A single cysteine, the only one in the sequence, lies on a helix of the target, 50S ribosomal protein L29 from Gammaproteobacteria. The surface around it mixes hydrophobic side chains with many arginines and lysines and a few glutamates.

The target sequence was: MKNNTLQQMKLRNEANKSVKVIEKRIRYLQRELVRASFKGEQKEGLCRKLLRLIKQERLKIQQMQQGVH

The starting design, a helical minibinder of 92 residues, was: GEEEELEEEIERLLRRITNFLMLLEELEADRRTYVRRIRRARARGEREKEREARRELLELIGMSRQLVVVVAALARAIAKAEAKAAKKEAKD

In silico complex, binder last:
Amino acid sequence: MKNNTLQQMKLRNEANKSVKVIEKRIRYLQRELVRASFKGEQKEGLCRKLLRLIKQERLKIQQMQQGVH
Amino acid sequence: GEEEELEEEIERLLRRITNFLMLLEELEADRRTYVRRIRRARARGEREKEREARRELLELIGMSRQLVVVVAALARAIAKAEAKAAKKEAKD
């Protein structure tokens, strides 16, 4: 049985997978935000919501990176 | 009145352009991240990771270009509304 180094590598790999999932969500939200931006004032509420959701997803990444090297 | 409506329109336009400028800054930061990922993957011979990062970078560039069009349109709308407000103030 290998030491804590292998365990640390496994934990880092699982965190990287989670970060990639969140990054895909952020990209989707950014695409929707750009599309909504062309709709003008009618979609201003949606644009604000999408900006908030993007911030929330980025905070998840930040928290995961602070907890895993 | 009409003057108050114009000032409210200008404030709404300023909030919208500010939000989209913040998104452009965010997209720029993401682009820098993916440039670094491309360089790292290339240096390590990781062809699949490099290809994936390049796809993401191209998408970010495309979104940035689209958003610049919207920001430019908002800037023109703000200038027009401000010019209209200045004419009304001068007549009073």

Every structure and binding outcome described here was predicted by computer, not measured. Each step made one or more substitutions in the binder and was compared with the working design, the best one up to that point.

## Step 1: F20L

F20L replaced a phenylalanine on the binder's first helix with leucine. The starting design had no reliable placement on the target, so F20 had no assignable contacts. The result was a predicted gain, and L20 joined the working design. The binder now docked with L20 against the target's S37. The leucine probably fitted a space that was awkward for a rigid aromatic ring.

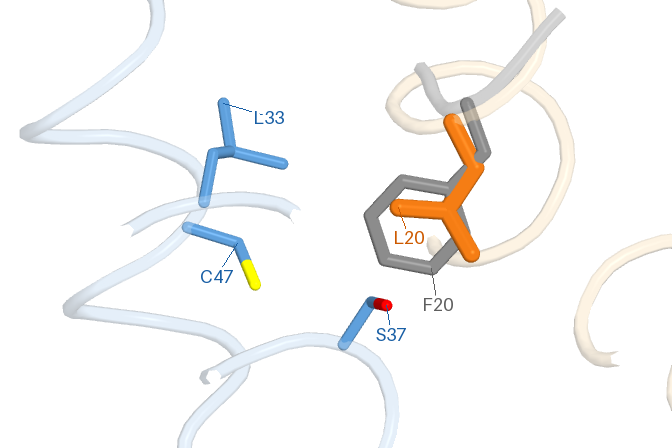
F20L near the target's L33, S37 and C47, with the old side chain in gray, the new one in orange and target residues in blue. Only one of the repeated predictions is pictured each time, with dashes for its possible hydrogen bonds; the discussion ignores those that don't recur across predictions.

## Step 2: R37M

Binder R37, farther along the first helix, formed a salt bridge with the target's E23. Substituting methionine brought a large predicted loss, and arginine stayed. The variant could not be placed with confidence. Methionine is long and flexible but uncharged, which suggests that the charge pair helped to anchor this end of the helix.

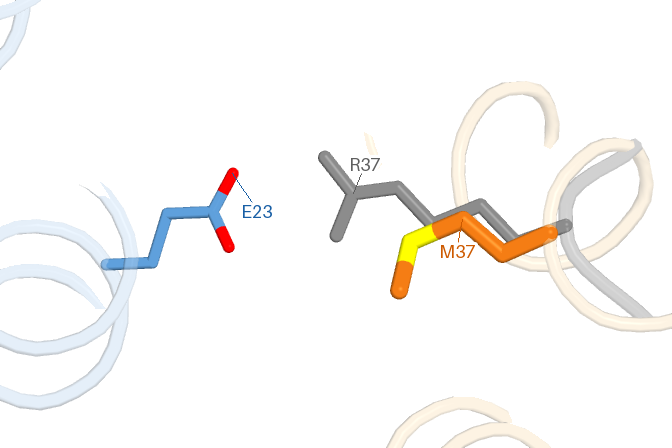
R37M beside the target's E23, overlaid on the working design's pose.

## Step 3: M22E and L60I

M22E changed a first-helix residue with no consistent target contact, while L60I changed a second-helix residue that rested against the target's R27. The predicted effect was positive, and both were carried forward. E22 packed against the target's L51 and formed a salt bridge with its K55. I60 still met target R27, although binder L27 lost its contact with target Q30. The new charge pair was a plausible source of the gain, but neither substitution was tested alone.

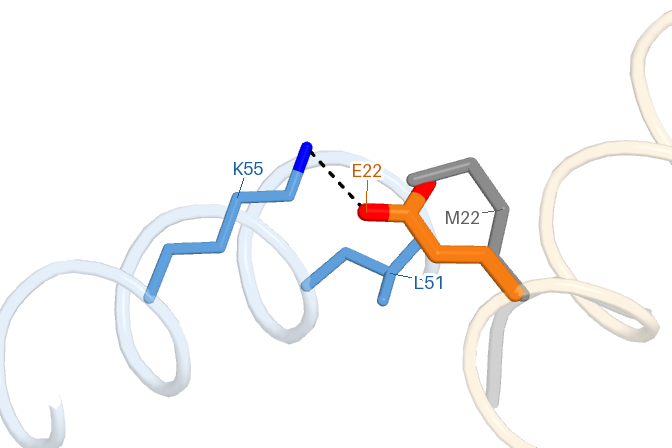
M22E with the target's L51 and K55.

## Step 4: L20W and E59M

L20W put tryptophan in place of the leucine that touched target S37. On the second helix, E59M replaced a glutamate that lay against target R31 and formed a salt bridge with it. Together they produced a large predicted loss and were discarded. No dependable pose remained. Crowding at position 20 would agree with step 1, but a contribution from the methionine could not be excluded.

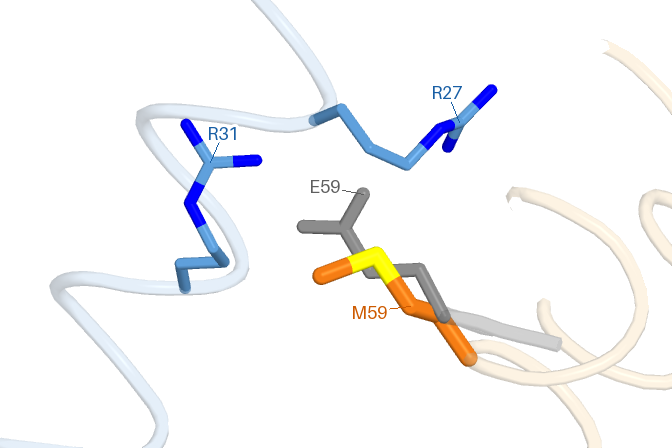
E59M near the target's R27 and R31, overlaid on the working design's pose.

## Step 5: N19L

Binder N19, on the first helix, touched the target's L51. Its replacement by leucine gave a large predicted gain, and the working design took on L19. The new side chain packed against the target's C47 and R48 as well as L51. Leucine is close to asparagine in size but has no amide in need of hydrogen bonds, so it probably suited burial against the cysteine, the leucine and the hydrocarbon stem of the arginine.

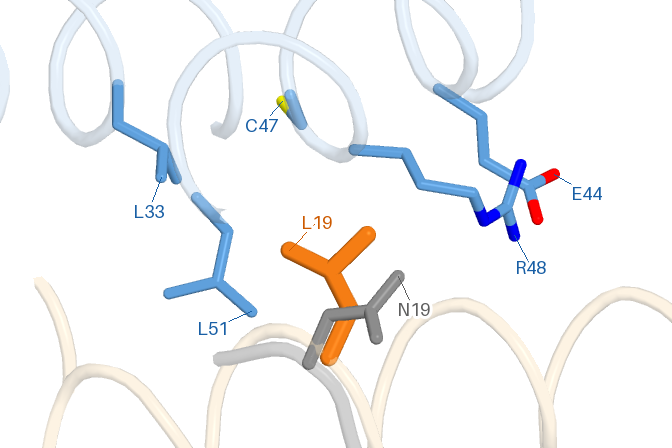
N19L among the target's L33, E44, C47, R48 and L51.

## Step 6: E56D

E56D shortened a second-helix glutamate that formed a salt bridge with the target's R27. The predicted effect was neutral, so the working design kept E56. The aspartate, one carbon shorter, made no lasting contact with the target. This bridge apparently contributed little, as often happens when charges pair in a place open to water.

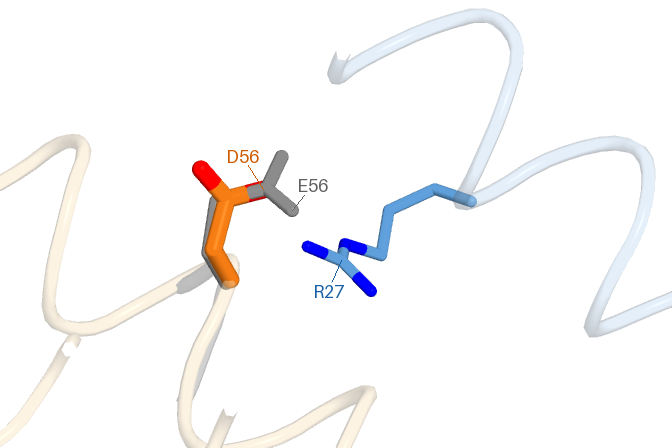
E56D beside the target's R27.

## Step 7: E59L

Binder E59 now lay against the target's R27 and R31, with a salt bridge to the latter. Changing it to leucine left predicted binding about the same, and the substitution was not adopted. L59 only grazed target R27. The negative charge therefore seemed dispensable, which made the lost bridge a less likely explanation for step 4.

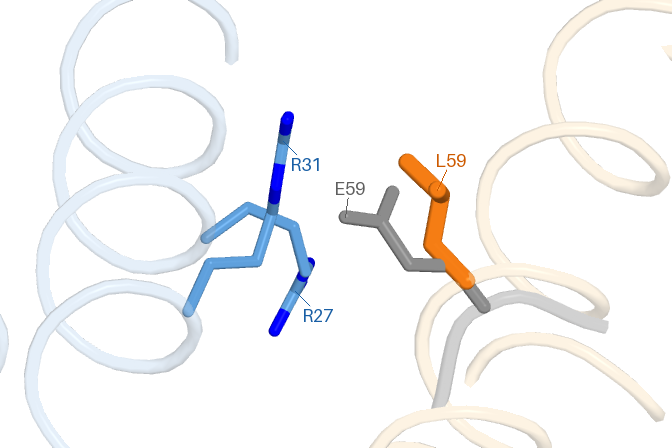
E59L with the target's R27 and R31.

## Step 8: E22K, E26Q and V70I

E22K reversed the charge of the residue that met target L51 and K55. E26Q neutralized a first-helix glutamate paired with target R58, and V70I enlarged a second-helix valine resting on target S37 and F38. A large predicted loss followed, and none was kept.

K22 had no steady partner, and Q26 only brushed the target's Q30, L51, I54 and R58. I70 preserved the valine's contacts, while binder L19 lost touch with target C47. Removing two salt bridges and placing a lysine near a basic surface was the likeliest cause, though the three effects could not be separated.

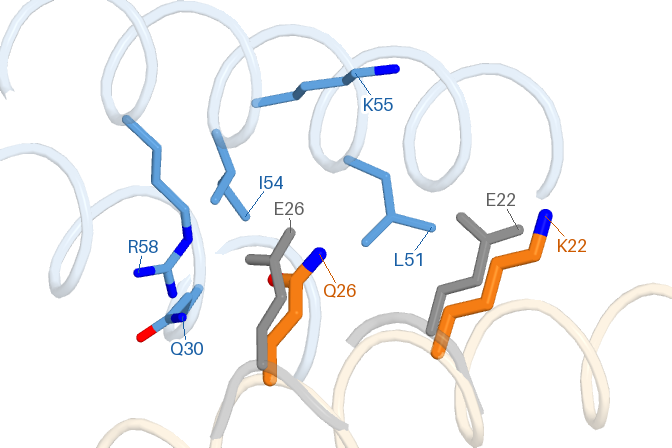
E26Q and E22K with the target's Q30, L51, I54, K55 and R58.

## Step 9: R15S

Binder R15, on the first helix, formed a salt bridge with target E44 but also sat near the like charge of target R48. With serine in its place there was no appreciable predicted change, and R15 remained. S15 made hydrogen bonds to both target residues, while binder L19 lost its contact with target L51. The new bonds and the relief from repulsion may have offset what was given up.

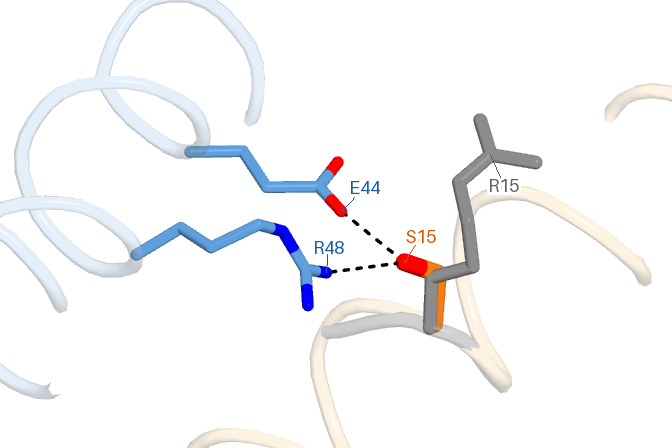
R15S with the target's E44 and R48.

## Step 10: E59R

E59R placed arginine where the binder's glutamate touched target R27 and paired with target R31. The predicted effect was strongly negative, so E59 was retained. The variant had no convincing pose. Since a neutral leucine had been tolerated here, the trouble probably came from bringing a long, positive side chain up to two target arginines.

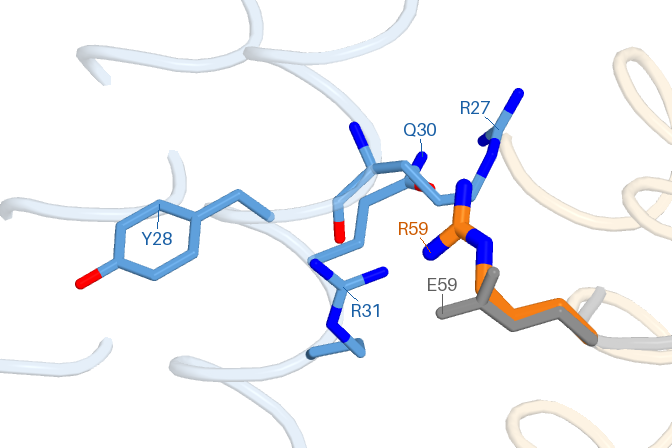
E59R near the target's R27, Y28, Q30 and R31, overlaid on the working design's pose.

## Step 11: R15Y, E56D and E59W

R15Y, E56D and E59W altered three binder residues that formed salt bridges with the target's E44, R27 and R31, respectively. The combination incurred a large predicted loss and was set aside. It could not be docked reliably. Each position had accepted a change on its own, including this same E56D, so the bulky aromatic rings or the loss of three bridges at once may have been responsible.

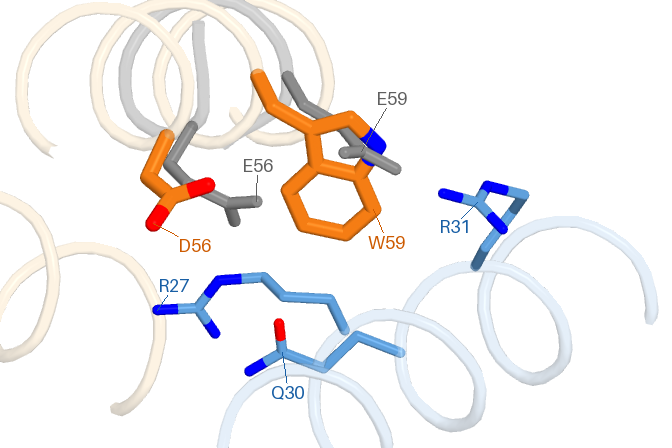
E59W and E56D with the target's R27, Q30 and R31.

## Step 12: R16F, L23F and E56D

On the first helix, R16F replaced an arginine lying against the target's loop residues G40 and E41 and the nearby E44, and L23F enlarged a leucine touching target L33. E56D again shortened the partner of target R27. This step yielded a predicted gain, and all three entered the working design.

F16 kept the arginine's contacts and added target S37 and C47. F23 spread across target Q30, L33, V34 and L51, whereas D56 scarcely reached target R27. Elsewhere, binder L13 met target E41 and binder Y34 packed against target R27. Binder R12 lost its bridge to target E41, and binder R15 no longer sat close to target R48. Broader packing by the rings probably helped, since E56D alone had been neutral, but neither phenylalanine was introduced separately.

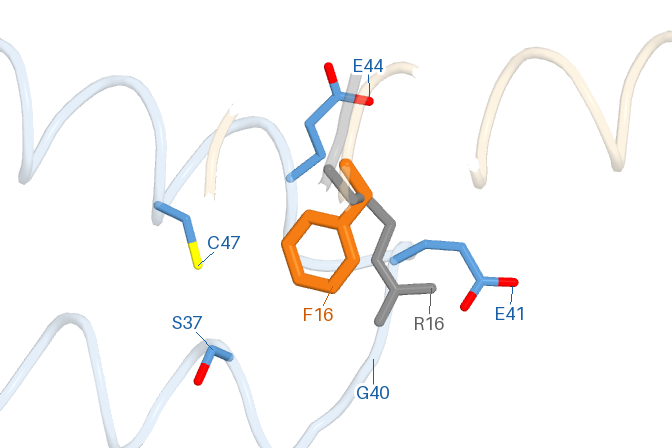
R16F among the target's S37, G40, E41, E44 and C47.

## Step 13: F23V

F23V put a small, branched side chain in place of the binder ring that covered target Q30, L33, V34 and L51. The predicted effect was negligible, and F23 stayed. V23 still touched target L33 and L51. Binder L67 picked up target V34, while binder Y34 stopped packing against target R27. A ring was apparently not required at position 23, perhaps because neighboring packing could adjust.

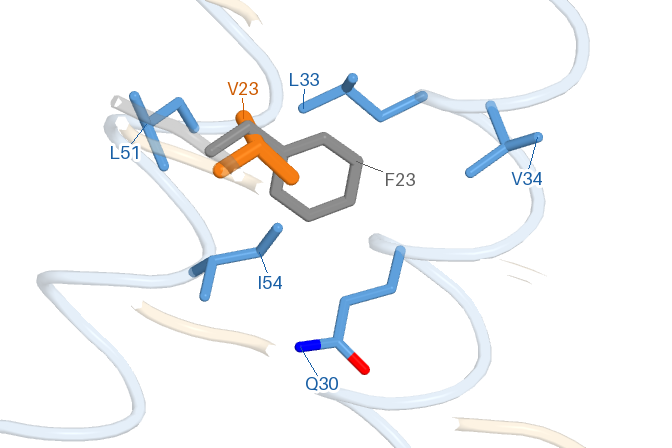
F23V with the target's Q30, L33, V34, L51 and I54.

## Step 14: F16L and F23W

F16L shrank the binder side chain that spanned target S37, G40, E41, E44 and C47, and F23W enlarged the one on target Q30, L33, V34 and L51. The predicted loss was large, and both phenylalanines were retained. No trustworthy pose emerged. Leucine may have covered too little surface, tryptophan may have been too big, or both.

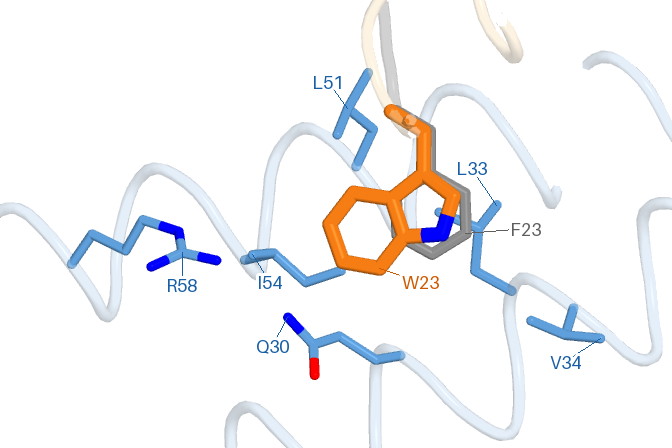
F23W with the target's Q30, L33, V34, L51, I54 and R58.

## Step 15: Y34F

Binder Y34, on the first helix, lay against target R27 and made a hydrogen bond to it. Removing its hydroxyl through Y34F gave neither a clear predicted gain nor a loss, so tyrosine remained. F34 made only glancing contact with the target's E23 and R27. The hydrogen bond seemed to add little.

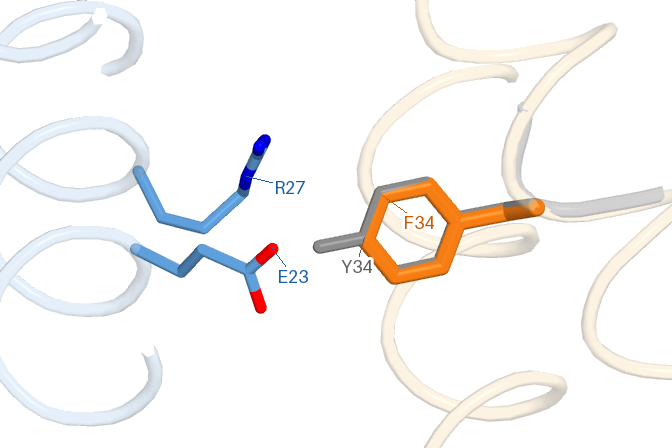
Y34F beside the target's E23 and R27.

## Step 16: L20F, E26A and L27K

L20F restored the original ring at the binder position facing target S37. E26A removed the glutamate paired with target R58, and L27K put lysine in place of a first-helix leucine touching target Q30. The outcome was a large predicted loss, and the working design stood. The variant had no well-defined placement. Crowding, a missing salt bridge and an added positive charge near target arginines were all possible causes, none of them isolated.

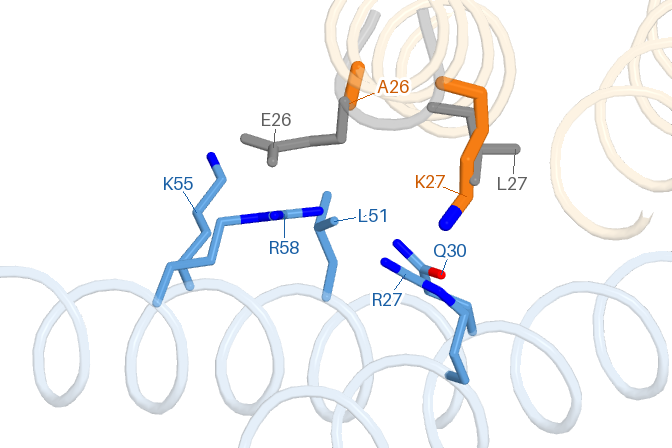
E26A and L27K near the target's R27, Q30, L51, K55 and R58, overlaid on the working design's pose.

## The final design

The best design came from step 12 and carried R16F, N19L, F20L, M22E, L23F, E56D and L60I. It had a confidently modelled interface and showed a large predicted gain over the start.

Its sequence was: GEEEELEEEIERLLRFITLLLEFLEELEADRRTYVRRIRRARARGEREKEREARRDLLEIIGMSRQLVVVVAALARAIAKAEAKAAKKEAKD

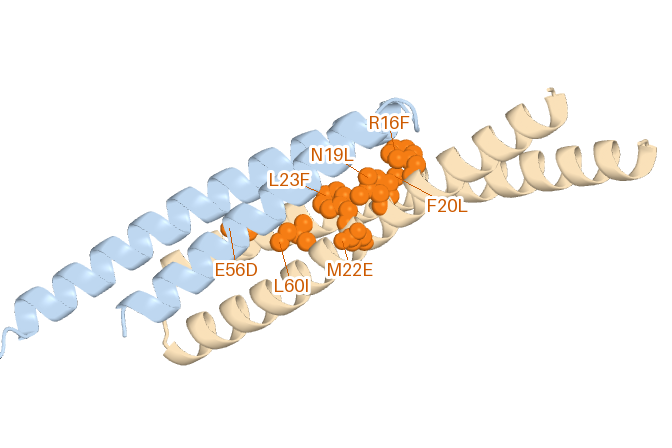
The whole final complex, with the target in pale blue, the binder in pale orange and side chains that differ from the start as orange spheres.

## What the target wants

The predictions favored a hydrophobic strip on the binder's first helix, facing the target's L33, S37, C47 and L51. Leucines at binder positions 19 and 20 had the clearest support, each giving a predicted gain alone. Phenylalanine at 16 extended the strip toward the target's loop, while position 23 accepted phenylalanine or valine. On the second helix, I60, M63, Q66 and V70 packed along the target from R27 to F38, although their separate contributions were not established.

Around this strip, the predictions favored complementary charges. Binder R37 opposite target E23 was the best-supported pair. Binder E22 and E26 met target K55 and R58, with evidence only from combined substitutions. Binder D30 paired with target R27 and R58, and binder E52 with target K20, but neither was varied. The salt bridges at binder positions 15, 56 and 59 and the hydroxyl at 34 could each be given up singly at little predicted cost.

The predictions argued most directly against losing the positive charge at binder position 37, placing arginine at 59, or leaving asparagine at 19 or phenylalanine at 20. Tryptophan at 20, 23 or 59 and lysine at 22 or 27 appeared only in combinations with large predicted losses, and so called for caution.